The starting design is a 119-residue nanobody that lies across the β-strands of its target, the archaeal UPF0201 protein AUI97_03905.

Target sequence: MSFLVHSETEVRPTEDPEKVKKAVTNILRGEVEVQRVDEWSGKVIIEGKNEPSLERFRMILQRDRIRAAARSVLRRSVEGNRIVFYLNKQAAYAGHISFSAPEGESPLGPIHVIVETEDPDRLIGWLAGQREERRGE

Starting design: EVQLLESGGGEVQPGGSLRLSCAASGFIFSHNIMSWYRQAPGKQREWVSHILIKGLTLYAESVKGRFTISRDNAKNTLYLQMSSLRAEDTAVYYCARLVIYPPGVPDVWGQGTLVTVKP

In silico complex, binder last:
């Protein structure tokens, strides 16, 4: 299954870049870069390809038994060949997944995640399972 | 002023090759995801390929194995090497800058370069 993951996370002036990087790498796997945005702030970029980039994300959904909730969020987050979602930065630092709004939920801002894929439904099924509608009949 | 300018289009025979270039200016090229799109006459614009900041690539199934996207950050230039061209590849090809937020279509487009594969 072929897909790309790109994630950007703001490093606010009051934050430790290494802690923001840890929050991101607790959830996602890939090549990490810290970029300076201006004199006082930066961002953490992580980019990955295919299943290895989301294996930790997938494992956490199963470990914490949130696959059904995540599946619902991810399905609503599809836009063409993209799945776009946001994670709470503090939860991620603690090794947990909590989906958030793009703006206004956390003073520190979210982890922004974009997944580029030609088959979002197949990818969501791999991440979070496919059977919810059948069980809710 | 953010600008993208494509070049390298032209006419080719089936099975031929072309290399498209896109000169970028007005932004930090190396910090942005770049993409190629194309639009055939009478059809909707369709995605061809992405290249991420660290050089990871993804291709539409219709071009996989035939097209190669690449970037030269020192020259602020995006490339599309096209080979084994087919009649269905005839289109105007667009260079585009992709942004993470807000989600949706690319925020900057070039004017396009025409590729014609003779029948």
């Amino acid at each position: 299954m072929s897909f790309l993951v790109h994630s950007e996370t703001e490093v606010r002036p009051t934050e430790d870049p290494e802690k923001v990087k840890k929050a991101v790498t607790n959830i996602l796997r890939g090549e990490v870069e810290v970029q300076r945005v201006d004199e006082w702030s930066g961002k953490v970029i992580i980019e990955g390809k295919n299943e290895p980039s989301l294996e930790r994300f997938r494992m956490i959904l199963q470990r914490d038994r949130i696959r059904a909730a995540a599946r619902s969020v991810l399905r609503r987050s599809v836009e063409g060949n993209r799945i776009v979602f946001y994670l709470n930065k503090q939860a991620a630092y603690a090794g947990h997944i909590s989906f958030s709004a793009p703006e206004g939920e956390s003073p520190l801002g979210p982890i922004h995640v974009i997944v580029e894929t030609e088959d979002p439904d197949r990818l969501i099924g791999w991440l979070a399972g496919q059977r919810e509608e059948r069980r809710g009949e | 002023e953010v600008q993208l300018l494509e070049s390298g289009g032209g006419e080719v025979q089936p099975g031929g090759s072309l290399r498209l270039s896109c000169a970028a200016s007005g932004f930090i090229f190396s910090h942005n995801i770049m993409s190629w799109y194309r639009q055939a006459p009478g059809k909707q614009r369709e995605w061809v390929s992405h290249i991420l900041i660290k050089g990871l690539t993804l291709y539409a199934e219709s071009v996989k194995g035939r097209f190669t996207i690449s970037r030269d950050n020192a020259k602020n230039t995006l490339y599309l090497q096209m080979s084994s061209l087919r009649a269905e590849d005839t289109a105007v090809y667009y260079c585009a800058r992709l942004v993470i937020y807000p989600p949706g279509v690319p925020d900057v487009w070039g004017q396009g370069t025409l590729v014609t594969v003779k029948p």

Numbering runs sequentially along each chain, without an antibody scheme. The binder's CDR2 makes backbone hydrogen bonds with target Glu47 and Lys49, and its leucines cover the surface around target Leu4. CDR3 reaches target Arg82, Val84, Tyr86, His112 and Ile114. CDR1 meets target His6 and Gln35, and the framework touches target Glu118.

All structures and binding changes here are computational predictions, not observations. Each mutant is built on and compared with the working design, the best so far.

## Lys54Ser

Is predicted binding gained or reduced with Lys54Ser? Reduced, and greatly.

In CDR2, Lys54 forms a salt bridge with target Glu33 and lies against target Glu47, with which it shares a backbone hydrogen bond. Serine is short and uncharged, so it cannot keep the bridge. The mutant has no reliable modelled position, however, so the cause is uncertain. The starting design stays.

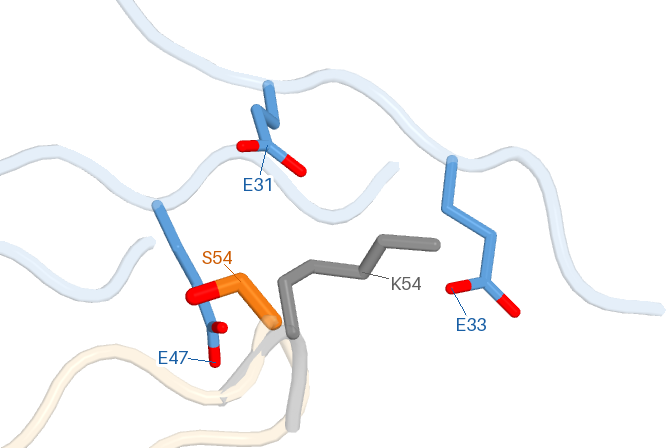
Lys54Ser is overlaid on the earlier pose, with the old side chain gray, the new one orange, and target Glu31, Glu33 and Glu47 blue. In every panel, a dashed line is a polar contact in that particular model; the description keeps to bonds found in a majority of the models.

## His31Arg/Pro103Asn

What is the expected affinity change for His31Arg/Pro103Asn? An increase.

In CDR1, Arg31 keeps histidine's contact with target Gln35 and adds a hydrogen bond to the backbone of target Arg36. In CDR3, Asn103 only grazes target Val84, where proline rested, and binder Leu98 loses its packing against target Arg82. Arginine's longer reach may help, but neither substitution is tested alone. Both enter the working design.

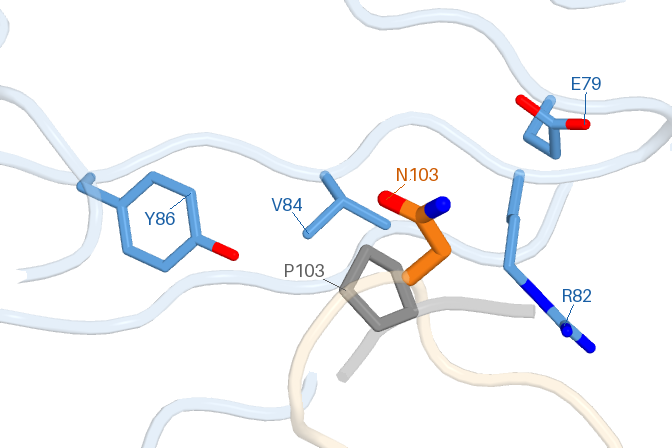
Pro103Asn is shown with target Glu79, Arg82, Val84 and Tyr86.

## Leu52Lys/Thr57Met

What is the expected binding outcome of Leu52Lys/Thr57Met? Sharply diminished binding.

In CDR2, Leu52 nestles against target Leu4 and Glu47, while Thr57 has a backbone hydrogen bond with target Lys49. The mutant cannot be placed with confidence. Burying a charge against a leucine is plausibly costly, although methionine may contribute too.

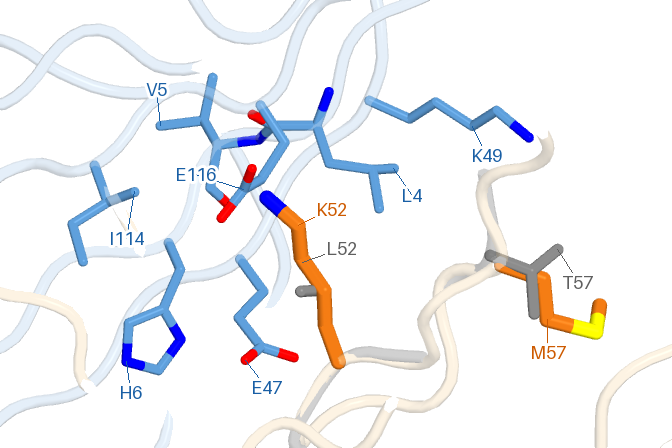
Leu52Lys/Thr57Met is overlaid on the earlier pose beside target Leu4, Glu47 and Lys49.

## Lys54Tyr/Asn103Lys

Should Lys54Tyr/Asn103Lys be considered a gain-of-binding mutant? No, it is predicted to lose heavily.

Tyrosine puts a bulky neutral ring where Lys54 meets target Glu31, Glu33 and Glu47. Lysine brings a positive charge where Asn103 brushes target Glu79, Arg82 and Val84. Either could be disruptive, and no dependable structure emerges to separate them.

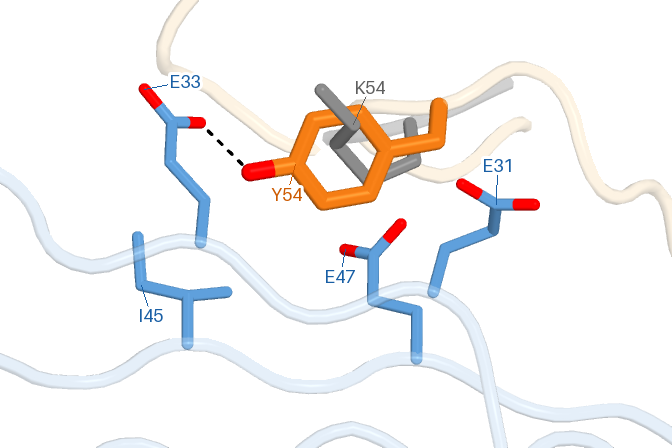
Lys54Tyr appears with target Glu31, Glu33, Ile45 and Glu47.

## His50Arg/Leu98Tyr

Does His50Arg/Leu98Tyr give the target a stronger partner than the working design? No, the prediction is a much weaker one.

His50 in CDR2 hydrogen-bonds to target Glu116 and packs against it, while Leu98 in CDR3 just reaches the same residue. Arginine suits glutamate in charge, but two larger side chains may crowd this spot. That remains an inference, since the mutant finds no convincing fit.

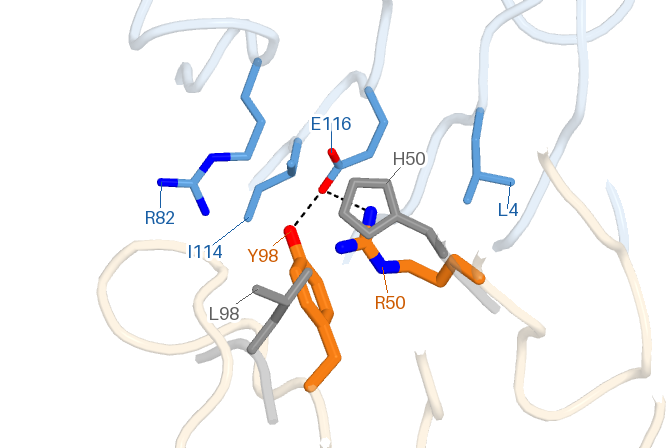
His50Arg/Leu98Tyr is shown with target Leu4, Arg82, Ile114 and Glu116.

## Asn32Ser/Lys54Ser

Is predicted binding gained or reduced with Asn32Ser/Lys54Ser? Gained.

Ser54 gives up the salt bridge to target Glu33 and the contact with target Glu31, but keeps its hold on target Glu47 and adds a hydrogen bond there. Position 32 in CDR1 has no lasting target contact before or after.

Lys54Ser alone fares badly in the starting design, so its effect seems to depend on Ser32, the earlier Arg31 and Asn103, or some combination. Both new serines are carried forward.

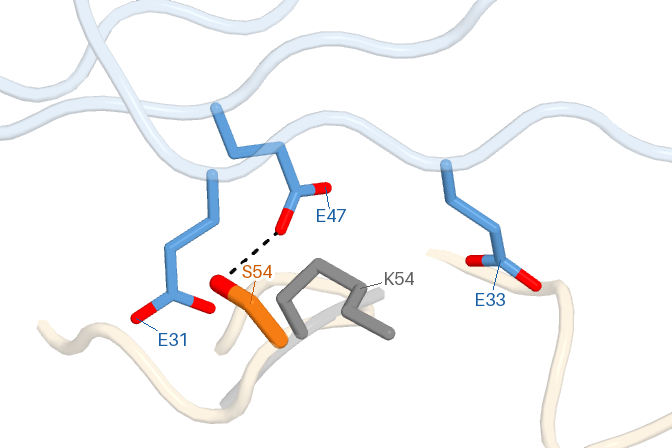
Lys54Ser is shown with target Glu31, Glu33 and Glu47.

## Tyr101Gly

What is the expected affinity change for Tyr101Gly? A decrease.

Tyr101 in CDR3 rests against target His112, whereas glycine merely skims target Val84 and Tyr86. Binder Pro102 also loses its backbone hydrogen bond to target Tyr86, and binder Asn103 its packing against target Glu79. Replacing a ring with flexible glycine may loosen the whole loop tip.

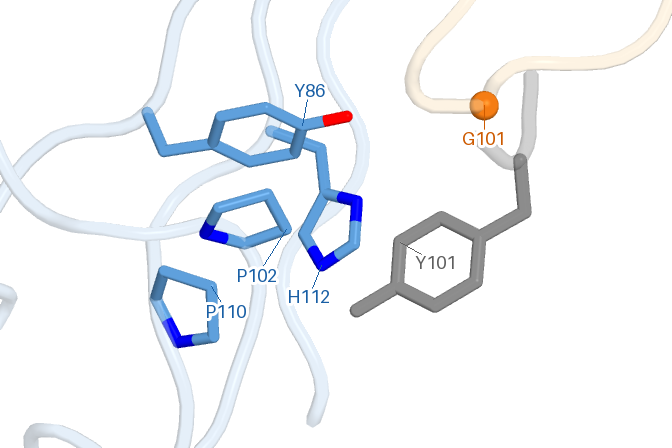
Tyr101Gly appears with target Tyr86, Pro102, Pro110 and His112.

## Ile33Trp/Tyr101Leu

What is the expected binding outcome of Ile33Trp/Tyr101Leu? Probably diminished binding.

Trp33 in CDR1 keeps isoleucine's packing against target His6 and adds a hydrogen bond. Leu101 retains contact with target His112 and reaches target Glu8, while binder Pro102 gains a backbone hydrogen bond to that histidine. However, binder Ile100 loses both those target residues, and binder Arg31 loses target Gln35. The new contacts may not repay those displaced, and neither substitution can be singled out.

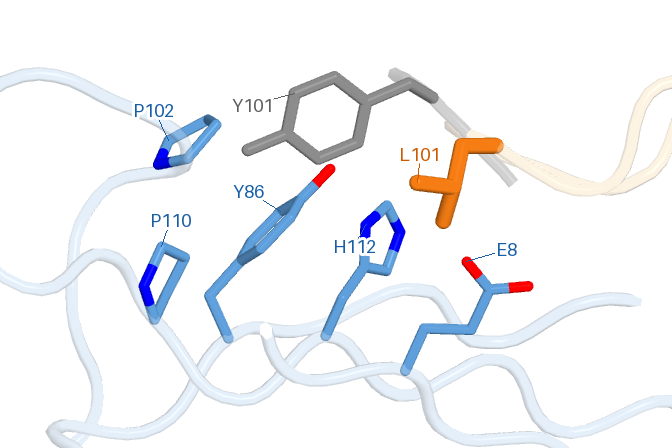
Tyr101Leu is shown with target Glu8, Tyr86 and His112.

## Tyr101Val

Should Tyr101Val be considered a gain-of-binding mutant? No, it loses predicted binding.

Valine makes only glancing contact with target Val84, Tyr86 and His112, and new packing between binder Ile53 and target His6 does not compensate. Together with the glycine and leucine mutants, this suggests that tyrosine's size or shape suits the loop in a way that hydrophobicity alone does not.

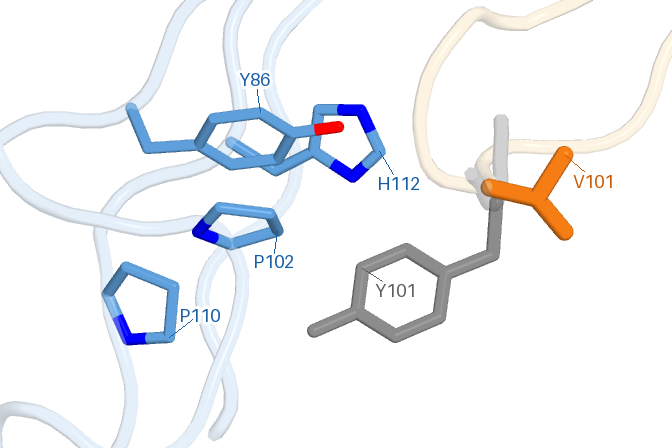
Tyr101Val appears with target Tyr86, Pro102, Pro110 and His112.

## Ser54Tyr

Does Ser54Tyr offer the target a stronger partner? No, a far weaker one is predicted.

Ser54 sits close against target Glu47 and hydrogen-bonds to it. Tyrosine also has a hydroxyl, but carries it beyond a large ring that may not fit here. As with the earlier mutant containing Tyr54, no trustworthy complex results.

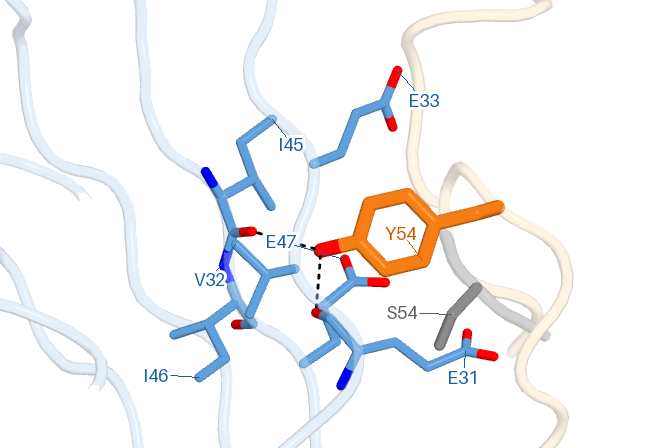
Ser54Tyr is shown with target Glu31, Glu33, Ile45 and Glu47.

## Arg31His/Leu58Lys

Is computed binding gained or reduced with Arg31His/Leu58Lys? Severely reduced.

Arg31, which touches target Gln35, reverts to histidine. Leu58 in CDR2 covers target Ser2, Phe3, Leu4 and Glu116. Lysine might favor the glutamate, but would bring charge into a partly hydrophobic patch. The binder's placement becomes uncertain, and either substitution could be responsible.

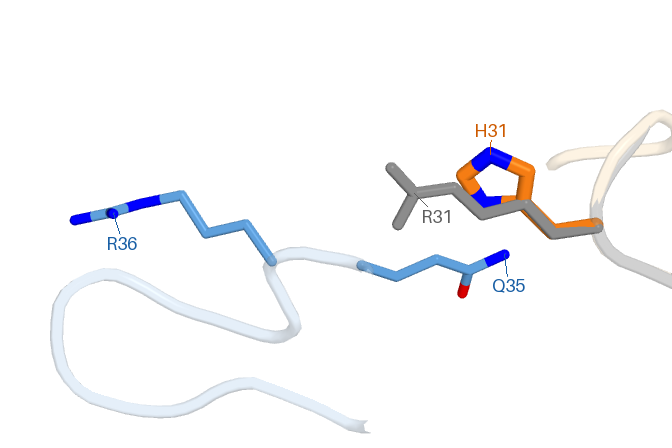
Arg31His is overlaid on the earlier pose beside target Gln35 and Arg36.

## Thr57Leu/Asn103Lys

What is the expected affinity change for Thr57Leu/Asn103Lys? A large decrease.

Binder Asn103 now hydrogen-bonds to target Glu79, and binder Thr57 keeps its backbone bond with target Lys49. Lysine looks complementary to glutamate, yet the mutant has no well-defined binding position. Threonine's β-branched shape may support the CDR2 backbone, or lysine may suit the CDR3 tip poorly.

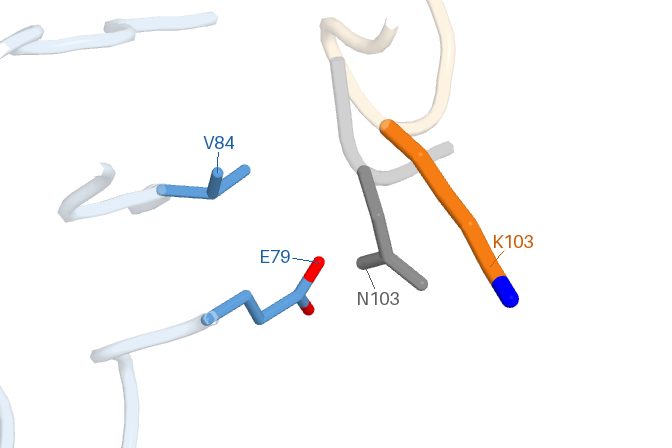
Asn103Lys appears with target Glu79 and Val84.

## Pro102Thr/Asn103Gln

What is the expected binding outcome of Pro102Thr/Asn103Gln? Probably weaker binding.

In CDR3, Thr102 lacks proline's backbone hydrogen bond to target Tyr86, and the longer Gln103 lacks asparagine's bond to target Glu79. Binder Leu98 regains contact with target Arg82, to no net benefit. Proline's rigidity, asparagine's length, or both may help position the tip.

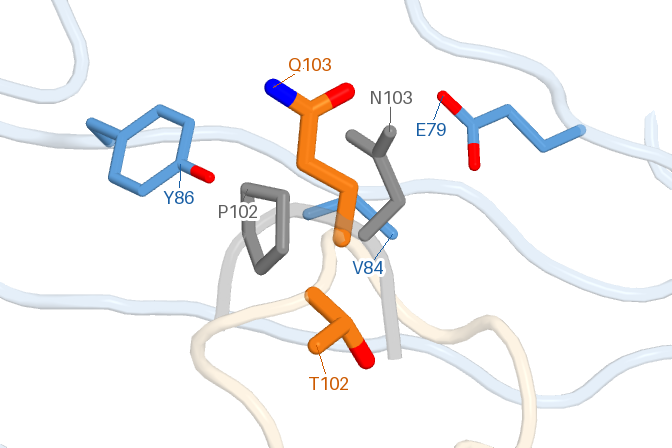
Pro102Thr/Asn103Gln is shown with target Glu79, Val84 and Tyr86.

## Leu56Ile/Tyr101Glu

Should Leu56Ile/Tyr101Glu count as a gain-of-binding mutant? No, its predicted binding falls steeply.

Leu56 in CDR2 lies along target Glu47, Gly48 and Lys49, where isoleucine's earlier branch may fit poorly. Glutamate replaces the ring against target His112 with a negative charge that target Glu8 could repel. Without a reliable structure, both explanations stay open.

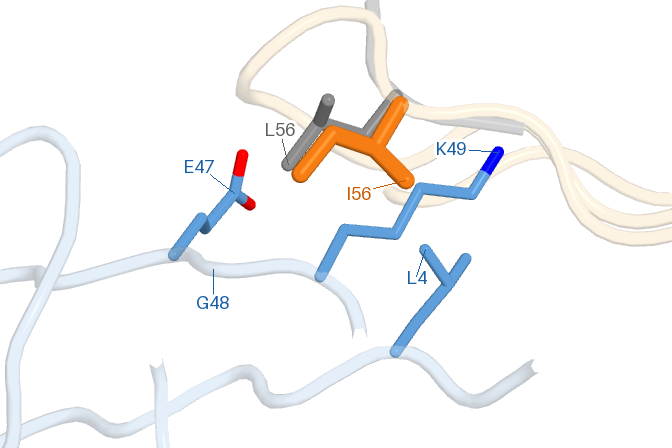
Leu56Ile is overlaid on the earlier pose beside target Leu4, Glu47, Gly48 and Lys49.

## Arg31His/Ser54Ala

Does Arg31His/Ser54Ala give the target a stronger partner? No, it is expected to be far weaker.

Alanine lacks the hydroxyl with which Ser54 bonds to target Glu47, and histidine shortens the side chain beside target Gln35. The mutant cannot be positioned reliably. Both mutants that restore His31 fare very poorly, so the missing hydroxyl cannot be assumed to explain everything.

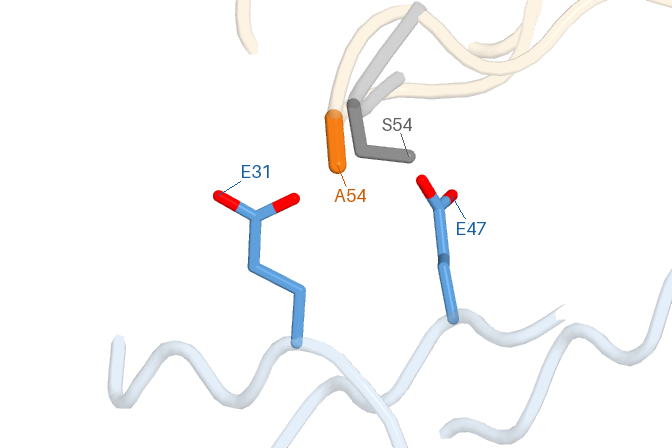
Ser54Ala appears with target Glu31 and Glu47.

## Leu52Ile

Is predicted binding gained or reduced with Leu52Ile? Reduced, by a wide margin.

Isoleucine matches leucine in size and hydrophobicity but branches nearer the backbone, and this alone leaves no credible modelled complex. The fit of binder Leu52 against target Leu4 and Glu47 appears to depend on exact shape, which also agrees with the Lys52 mutant.

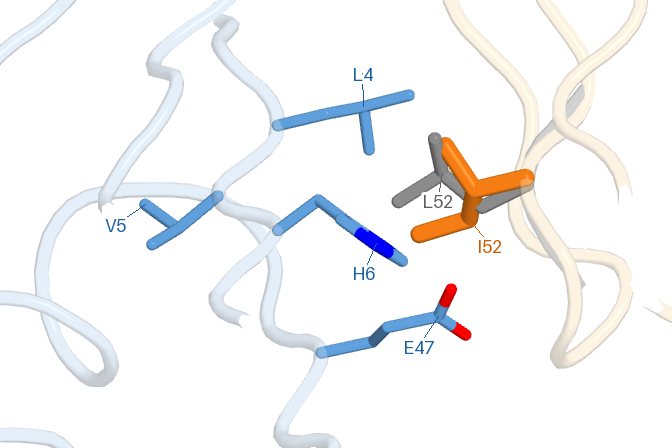
Leu52Ile is shown with target Leu4, Val5, His6 and Glu47.

## Pro106Lys

What is the expected affinity change for Pro106Lys? A large increase.

Pro106 in CDR3 hardly reaches target Arg82, and lysine makes no persistent contact, but the loop's other contacts shift. Binder Leu98, Pro102 and Asn103 gain packing against target Arg82, Glu103 and Pro102, respectively. Binder Ile100 and Tyr101 leave target His112, and binder Pro102 loses its bond to target Tyr86.

Removing proline may let the loop settle better, and positive charge may suit this glutamate-rich face, though the contacts alone do not explain so large a gain. Lys106 joins the working design.

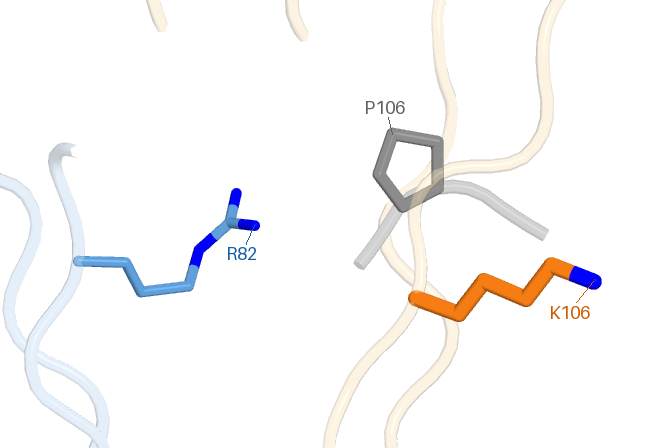
Pro106Lys appears with target Arg82.

## Leu58Phe/Gly104Asn

What is the expected binding outcome of Leu58Phe/Gly104Asn? Greatly diminished binding.

Phenylalanine may be too bulky for leucine's place against target Ser2, Phe3, Leu4 and Glu116. Gly104 in CDR3 has a backbone hydrogen bond with target Tyr86, whose geometry a side chain could disturb. The mutant's position is unresolved, as is each substitution's share of the loss.

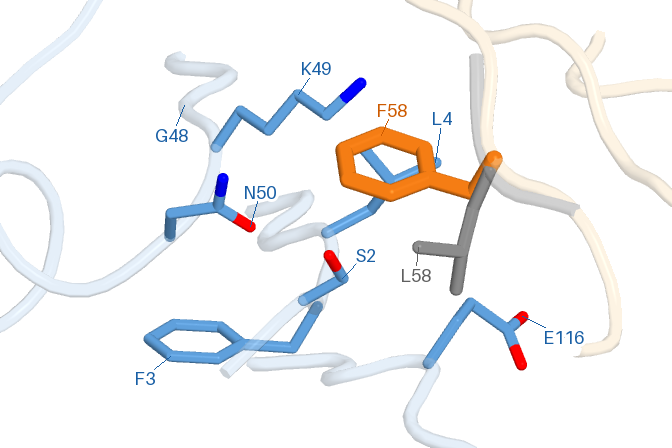
Leu58Phe is overlaid on the earlier pose beside target Ser2, Phe3, Leu4 and Glu116.

## What the target asks of a binder

The best design carries His31Arg/Asn32Ser/Lys54Ser/Pro103Asn/Pro106Lys. It is predicted to bind far better than the start, with a confidently modelled interface.

Final sequence: EVQLLESGGGEVQPGGSLRLSCAASGFIFSRSIMSWYRQAPGKQREWVSHILISGLTLYAESVKGRFTISRDNAKNTLYLQMSSLRAEDTAVYYCARLVIYPNGVKDVWGQGTLVTVKP

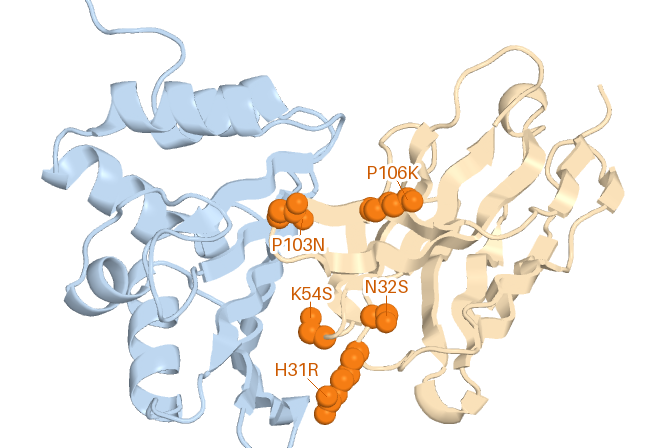
The final complex shows the target in pale blue and the binder in pale orange, with side chains that differ from the start as orange spheres.

The predictions favor a closely fitted CDR2. Binder Leu52, Leu56 and Leu58 cover the patch around target Leu4 and Glu47 to Lys49, binder positions 53, 54 and 57 supply backbone hydrogen bonds, and binder His50 meets target Glu116. The case for leucine is clearest at 52. At 54, a small hydrogen-bonding serine is favored in the company of binder Arg31, Ser32 and Asn103.

In CDR3, they favor hydrophobic Leu98, Ile100 and Val105 around target Ile114, with Gly104 bonded to target Tyr86 and Asp107 paired with target Arg82. Lysine is strongly preferred to proline at binder position 106. Tyrosine is the best residue tried at 101, although those comparisons precede Lys106, after which it has no steady target contact.

The predictions argue against reshaping binder Leu52 or placing a large ring at 54. Less directly, because the substitutions come paired, they discourage charge or extra bulk at 58, replacing Thr57, enlarging 50 and 98 together, lysine at 103 and a return to His31. A nearby opposite charge or an extra hydrogen bond is not enough to recommend a substitution that disturbs the fit around it.